# Designing a nanobody against MraZ

Target, the transcriptional regulator MraZ from candidate-phyla bacteria (possibly a single domain): MLIGEYTGKVGEKKRVSLPSKFREELGDEIILTRGYEDALIVVNKKLWESIASEVMNGSFIDKNIRDTSRFLVGGAKEIELDTQGRFVIPQALFEHADLDDEVVFIGLVNWIEIWDKKKWEERLEYLKENSDKIASEISKMNKQVNG

Starting nanobody: EVQLVESGGGLVQPGGSLRLSCAASGFGIEFVPMSWVRQAPGKGLEWIGRIESTGSTYYNPSLKSLVTISRDNSKNTLYLQMNSLRAEDTATYYCARGSIIAALMGLPDAYALAYWGQGTTVTVSS

A model of the two together, with the target as the first chain:
């Protein structure tokens, strides 16, 4: 289970260290791509194959399926970790997430997000100020699905 | 290719128990909420419950005491345990899931059941 918040520094050539707890859970084949809300996502091979399979089963006539594919698959890169557990963030992904000198890795059970630290701190303040509203919206979604 | 294959249905006497299986392929069942749904002959669909990626379960309140949903991620298989079966539990039972991509996006469409198995039929009769 990928959980927790970990701060990291962006090194030379846009290298970052993957937290050791996340590296252990993710395994050997790790995919980095664009996430939503100006973040990056990191997924293991099994989750990536599940995402790719869903894209392949979608209707190519549906523009939303095509654009989702371009967004998620078109930006994807397999991560190569060095001997110190670091990887290079490609320039295009670095720019997508508007990364600077510090990042935060966020565990989200089955995947990781990478955020610019300053942007994450702003987002976290929003989440704290709106925690009751967010909890209420989750309860509404559960009632609708449970029917 | 995404596939869901239910099995374990059949004839059972009232008061009996049955465990249904749903073998998934083409995706990992831990990555999306998985649901059980049933349809009695001539009736509409009735949601039984779901299991979340975390393993938390949620049930239709009218069925909560009769059913248990579980999974084995290493076998990529979802289970429905049913107890104290009654004639009104006669139905075709389906496993289903929403969009993995929607779950990644945090969207409610993760719960909109877009992928279904073929179903397995349970008949409760003396």
């Amino acid at each position: 289970m990928l959980i927790g918040e970990y701060t990291g520094k962006v090194g030379e050539k846009k290298r970052v260290s993957l937290p050791s707890k996340f590296r252990e859970e993710l395994g050997d084949e790790i995919i980095l791509t664009r996430g939503y809300e100006d973040a990056l996502i990191v997924v293991n091979k099994k989750l990536w194959e599940s995402i790719a399979s869903e894209v392949m089963n979608g209707s190519f006539i549906d523009k939303n399926i095509r654009d989702t594919s371009r967004f998620l698959v078109g930006g994807a890169k397999e991560i190569e970790l060095d001997t110190q557990g670091r990887f290079v963030i490609p320039q295009a992904l670095f720019e997508h997430a508007d990364l600077d000198d510090e990042v935060v890795f966020i565990g989200l059970v089955n995947w990781i997000e990478i955020w610019d630290k300053k942007k994450w701190e702003e987002r976290l303040e929003y989440l704290k100020e709106n925690s009751d509203k967010i909890a209420s919206e989750i309860s509404k979604m559960n009632k609708q699905v449970n029917g | 290719e995404v596939q869901l294959v239910e099995s374990g249905g059949g004839l059972v006497q009232p008061g009996g128990s049955l465990r249904l299986s749903c073998a998934a392929s083409g995706f990992g069942i831990e990555f999306v909420p998985m649901s059980w749904v049933r349809q009695a002959p001539g009736k509409g669909l009735e949601w039984i419950g779901r299991i979340e990626s975390t393993g938390s379960t949620y049930y239709n309140p009218s069925l909560k005491s009769l059913v248990t949903i579980s999974r084995d991620n290493s076998k990529n298989t979802l289970y429905l345990q049913m107890n104290s079966l009654r004639a009104e539990d006669t139905a075709t039972y389906y496993c289903a899931r929403g969009s993995i991509i929607a779950a990644l996006m945090g969207l409610p469409d993760a719960y909109a059941l877009a992928y279904w198995g073929q179903g397995t039929t349970v008949t409760v009769s003396s």

The site spans MraZ helices, strands and loops. The binder's CDR3 loop surrounds the acidic target Glu54 and reaches nonpolar target residues including Ile51, Leu72 and Trp111, while CDR1 lies against target Lys46 and Ser50.

All structures and binding outcomes here are computed, not measured. Each round changes the best binder so far, called the parent. Numbering is sequential along each chain, with no antibody scheme.

## Round 1

What do Gly98Pro and Tyr111Gly do, given that Gly98 has no steady contact and Tyr111 rests on target Val145?

Prediction: The pair ranks better and is kept. Pro98 grazes target Glu54, and Gly111 only brushes Val145. Proline may stiffen the loop, but neither change is tested alone.

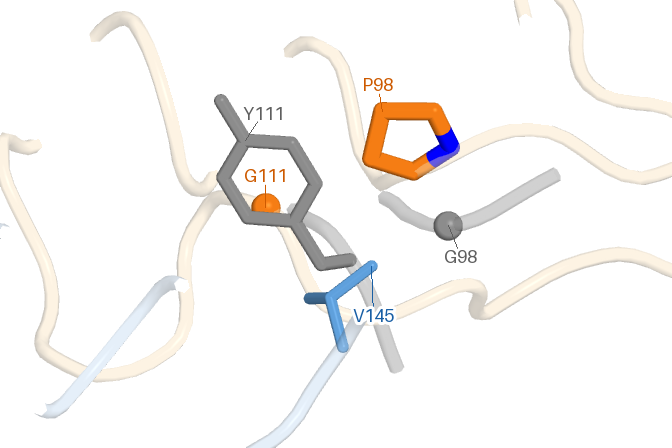
Gly98Pro and Tyr111Gly with target Val145 (old side chains gray, new orange, target blue). Only one of the repeated predictions is pictured each time, with dashes for its possible hydrogen bonds; the discussion ignores those that don't recur across predictions.

## Round 2

Binder Asp109 lightly touches target Gln144. How does Asp109Phe fare?

Prediction: It comes out far behind. Phe109 merely skims target Met141, and binder Ile101 loses target Ile51. The ring probably finds little to bury itself against.

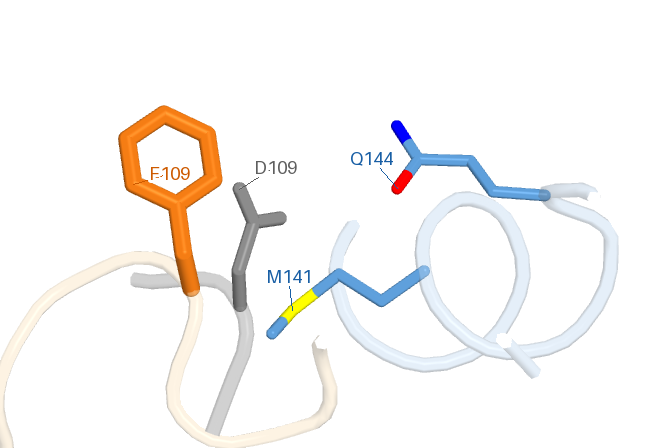
Asp109Phe with target Met141 and Gln144.

## Round 3

Binder Ser99 hydrogen-bonds to target Glu54, and binder Tyr115 leans on it. What about Ser99Thr with Tyr115Phe?

Prediction: Predicted affinity falls sharply. Both new residues touch Glu54, and Phe115 adds target Asn57, but the hydrogen bond disappears. Packing may be a poor substitute beside a carboxylate, though either change could be responsible.

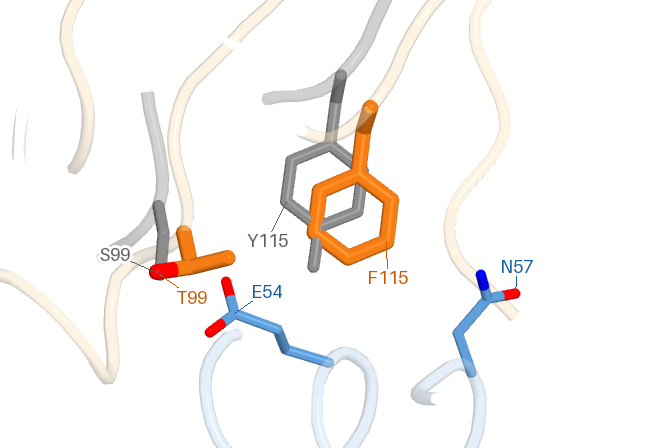
Ser99Thr and Tyr115Phe with target Glu54 and Asn57.

## Round 4

Binder Ile100 lies against target Glu54 and hydrogen-bonds to it through the backbone. What follows from Ile100Pro?

Prediction: The variant ranks far worse and cannot be placed reliably on the target. Proline lacks a backbone NH to donate, a plausible cause.

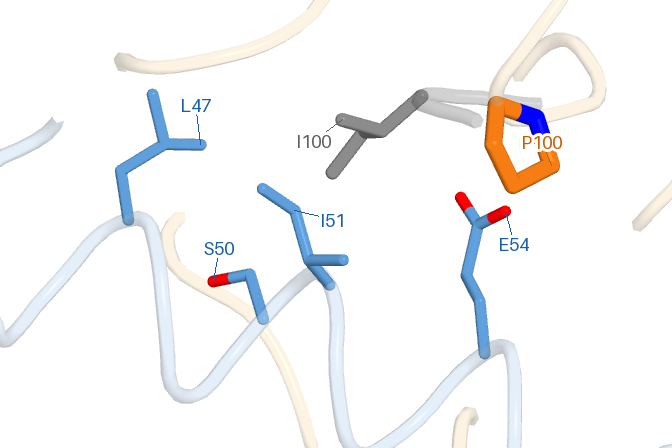
Ile100Pro laid onto the parent's pose, with target Leu47, Ser50, Ile51 and Glu54.

## Round 5

Binder Phe27 touches target Ser50, while binder Ser99 bonds to target Glu54. How do Phe27Met and Ser99Phe perform?

Prediction: They underperform in silico. Met27 reaches target Ser50 and Glu54, and Phe99 meets target Glu54 and Phe60. Losing serine's hydrogen bond may again matter, but the effects are not separated.

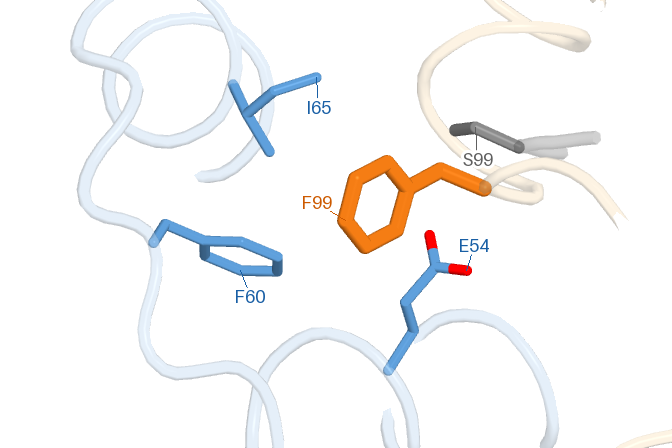
Ser99Phe with target Glu54, Phe60 and Ile65.

## Round 6

Binder Arg97 forms a salt bridge with target Glu54, and binder Gly111 brushes target Val145. What happens with Arg97Ile and Gly111Phe?

Prediction: The pair comes out far behind, with no dependable binding pose. Removing the charge could explain this, as could crowding from the new ring.

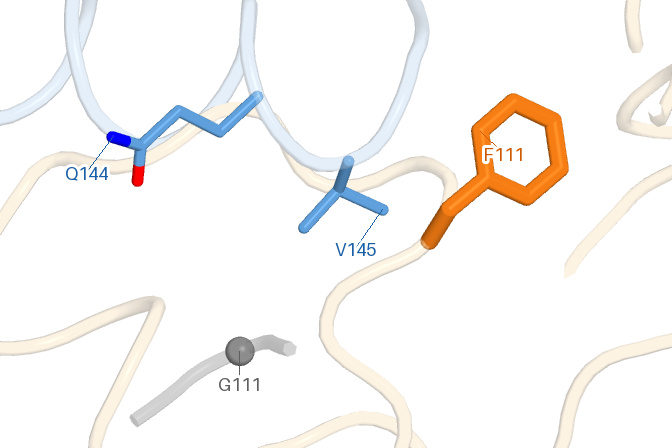
Gly111Phe laid onto the parent's pose, with target Gln144 and Val145.

## Round 7

Binder Met105 nestles against target Tyr36, Phe71 and Leu72. Where does Met105Ile rank?

Prediction: It ranks worse. Of those partners, Ile105 keeps only Leu72, suggesting that a shorter, branched chain cannot reach the aromatic rings.

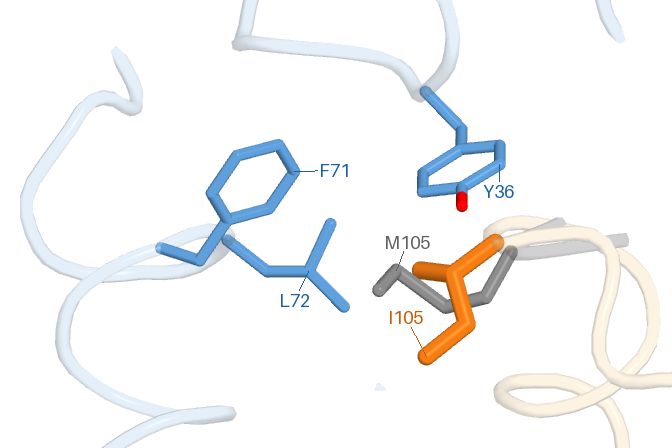
Met105Ile with target Tyr36, Phe71 and Leu72.

## Round 8

With Met105 still against those target residues, what does Met105His do?

Prediction: It is predicted to be strongly deleterious. His105 retains only target Tyr36, and binder Ile101 loses target Ile51. A polar ring probably suits this greasy patch poorly.

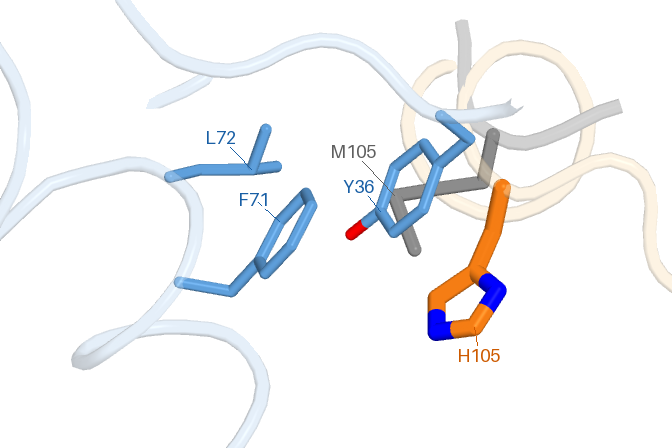
Met105His with target Tyr36, Phe71 and Leu72.

## Round 9

Binder Ala103 just reaches target Trp111. How does Ala103Val compare?

Prediction: It outperforms the parent in silico and replaces it. Val103 still only grazes Trp111, so its own contacts do not explain the gain. Contacts shift elsewhere, with binder Leu104 gaining target Leu72 and binder Thr54 gaining target Val109, perhaps because the loops settle differently.

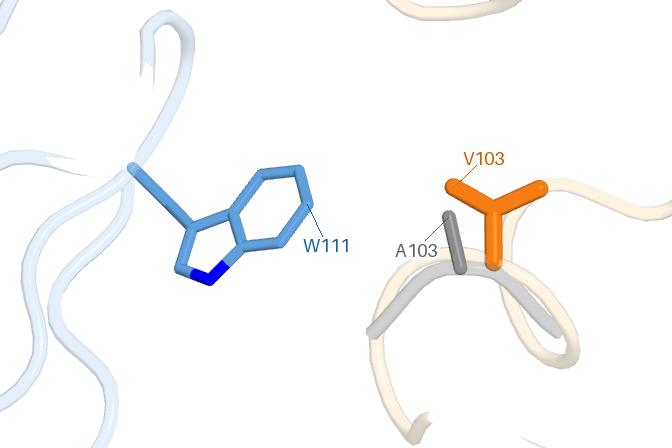
Ala103Val with target Trp111.

## Round 10

Binder Ser53 hydrogen-bonds to target Asn110. Binder Ile101 sits among target Ile51, Glu54 and Thr68, with a backbone bond to Glu54. What comes of Ser53Phe with Ile101Leu?

Prediction: The variant ranks far worse, and its placement is uncertain. A lost hydrogen bond, added bulk or altered branching could each contribute.

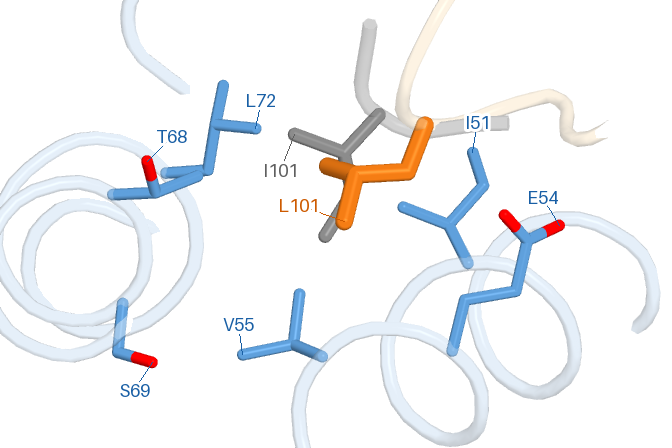
Ile101Leu with target Ile51, Glu54, Thr68 and Leu72.

## Round 11

In the current parent, Met105 touches target Gly35, Tyr36, Thr68 and Phe71. What is the effect of Met105Tyr?

Prediction: Predicted affinity falls steeply. Tyr105 keeps those partners, adds target Ile41 and Leu72, and hydrogen-bonds to the backbone of target Arg34. The contacts do not explain the loss, though a rigid ring may fit less comfortably than flexible methionine.

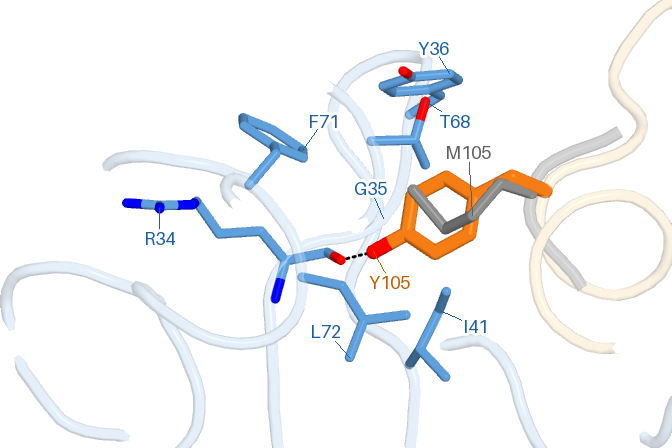
Met105Tyr with target Arg34, Tyr36, Phe71 and Leu72.

## Round 12

Binder Ser53 bonds to target Asn110, and binder Leu104 contacts target Ile41, Leu72 and Trp111. How do Ser53Thr and Leu104Ile fare?

Prediction: The pair is predicted to be roughly neutral, so the parent stays. Thr53 loses the hydrogen bond, while Ile104 trades target Leu72 for Leu47 and Ile51. A polar loss and a packing gain may cancel.

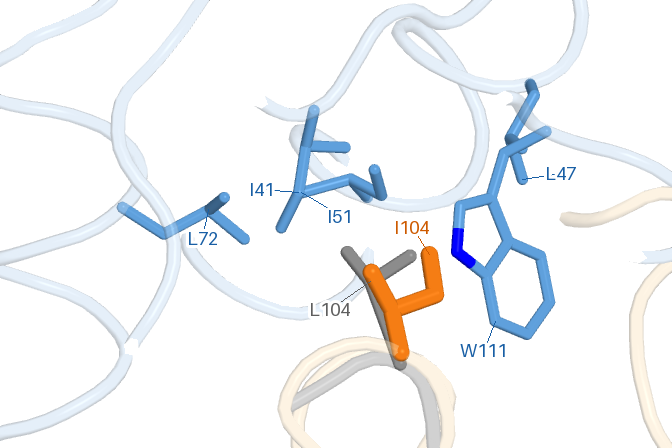
Leu104Ile with target Ile41, Leu47, Ile51, Leu72 and Trp111.

## Round 13

Binder Leu113 makes no lasting contact with MraZ. What does Leu113Tyr bring?

Prediction: It underperforms by a wide margin in silico. Tyr113 reaches target Val145, but binder Phe27, Met105 and Leu107 lose target Ser50, Thr68 and Ile65, respectively. The larger residue may disturb how the nanobody sits.

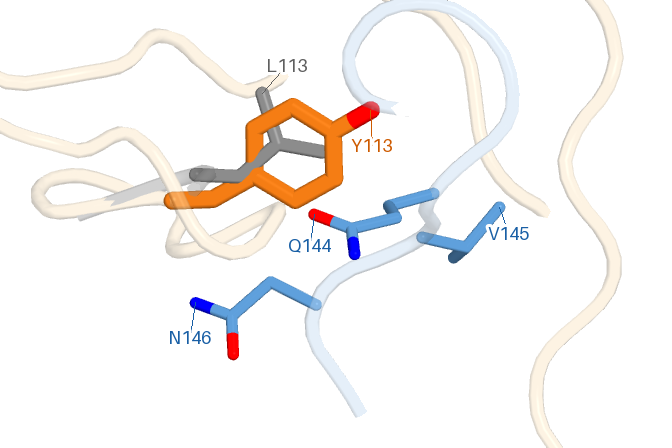
Leu113Tyr with target Gln144, Val145 and Asn146.

## Round 14

Binder Arg50 currently lacks a steady partner, while binder Ile100 touches target Ser50 and bonds to target Glu54. What about Arg50Asn with Ile100Leu?

Prediction: Together they rank far worse. Leu100 keeps both interactions and adds target Leu47 and Ile51, and Asn50 stays unengaged. Binder Ile101 loses Ile51, so leucine may displace its neighbour, although Arg50Asn could also be at fault.

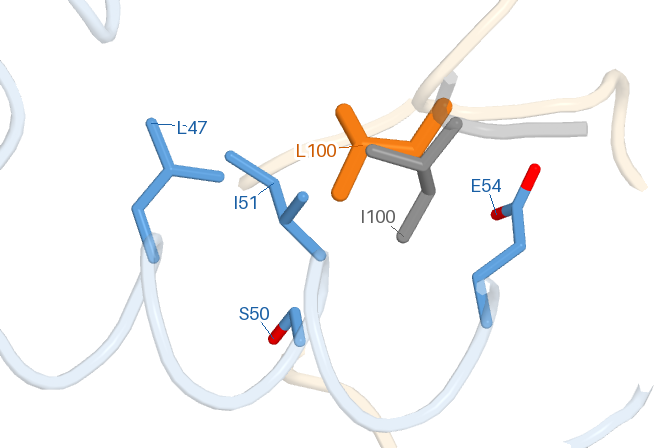
Ile100Leu with target Leu47, Ser50, Ile51 and Glu54.

## Round 15

Binder Phe31 covers target Lys46, Leu47 and Asn110, and binder Ile101 meets target Ile51, Glu54 and Thr68. How do Phe31Leu and Ile101Asn compare?

Prediction: They come out far behind, without a trustworthy pose. Both changes remove nonpolar surface, which may undermine packing, but their shares are unknown.

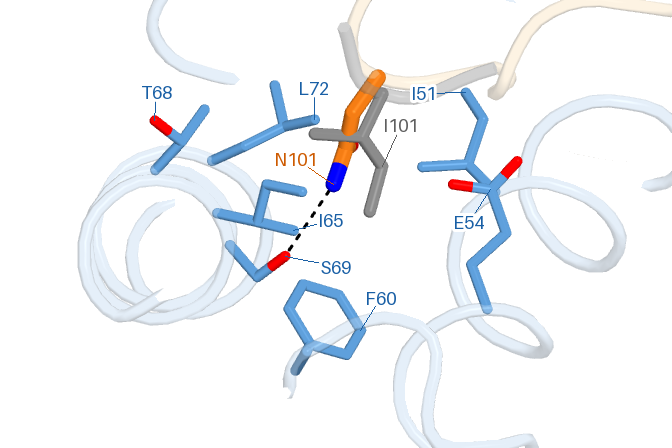
Ile101Asn with target Ile51, Glu54, Thr68 and Leu72.

## Round 16

Binder Val103 grazes target Trp111, and binder Leu104 contacts target Ile41, Leu72 and Trp111. What results from Val103Ile with Leu104Ile?

Prediction: Predicted affinity rises, and both are kept. Ile103 now rests against Trp111, Ile104 meets target Ile41, Leu47, Ile51 and Trp111, and binder Ile101 and Met105 pick up target Leu72. Fuller hydrophobic packing is the likely reason. Round 12 hints that Ile103 matters, but neither round isolates a change.

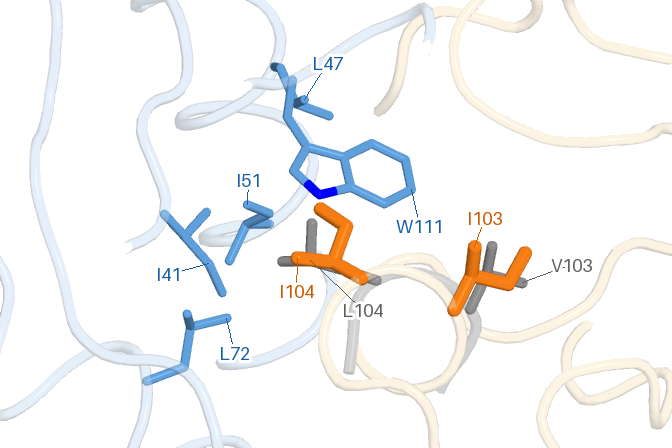
Val103Ile and Leu104Ile with target Ile41, Leu47, Ile51, Leu72 and Trp111.

## Which design ranks highest?

The round 16 design ranks far better than the start, with a confidently predicted interface. Its net changes are Gly98Pro, Ala103Ile, Leu104Ile and Tyr111Gly.

Final sequence: EVQLVESGGGLVQPGGSLRLSCAASGFGIEFVPMSWVRQAPGKGLEWIGRIESTGSTYYNPSLKSLVTISRDNSKNTLYLQMNSLRAEDTATYYCARPSIIAIIMGLPDAGALAYWGQGTTVTVSS

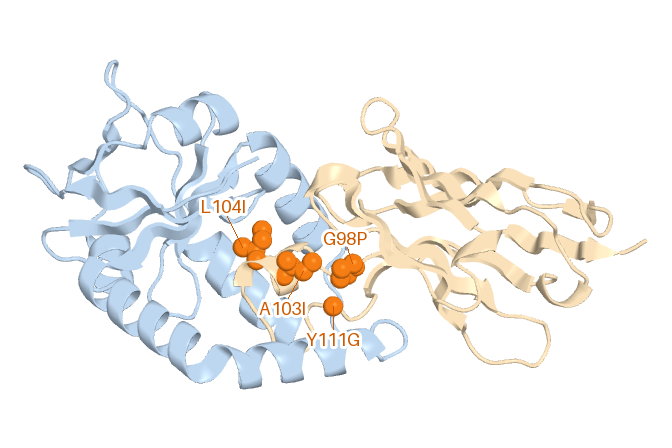
The final complex, with MraZ pale blue, the nanobody pale orange and changed side chains as orange spheres.

## What does MraZ want from a binder?

The predictions favor polar partners around target Glu54: a positive charge at binder position 97, serine's small hydroxyl at 99, and backbone donors at 100 and 101. Beside these, they favor aliphatic packing, with binder Ile101 against target Ile51 and Leu72, binder Ile103 and Ile104 against target Trp111, and a flexible binder Met105 reaching target Tyr36 and Phe71. Binder Glu30 and Phe31 add a salt bridge and aromatic packing at target Lys46.

The predictions disfavor proline at binder position 100, branching or rings at 105, phenylalanine at 109 and tyrosine at 113. Paired changes also suggest caution in replacing Arg97, Ser99 or Ile101. Modest reshaping of nonpolar side chains tends to rank better here than adding aromatic bulk, even when the ring touches more of the target.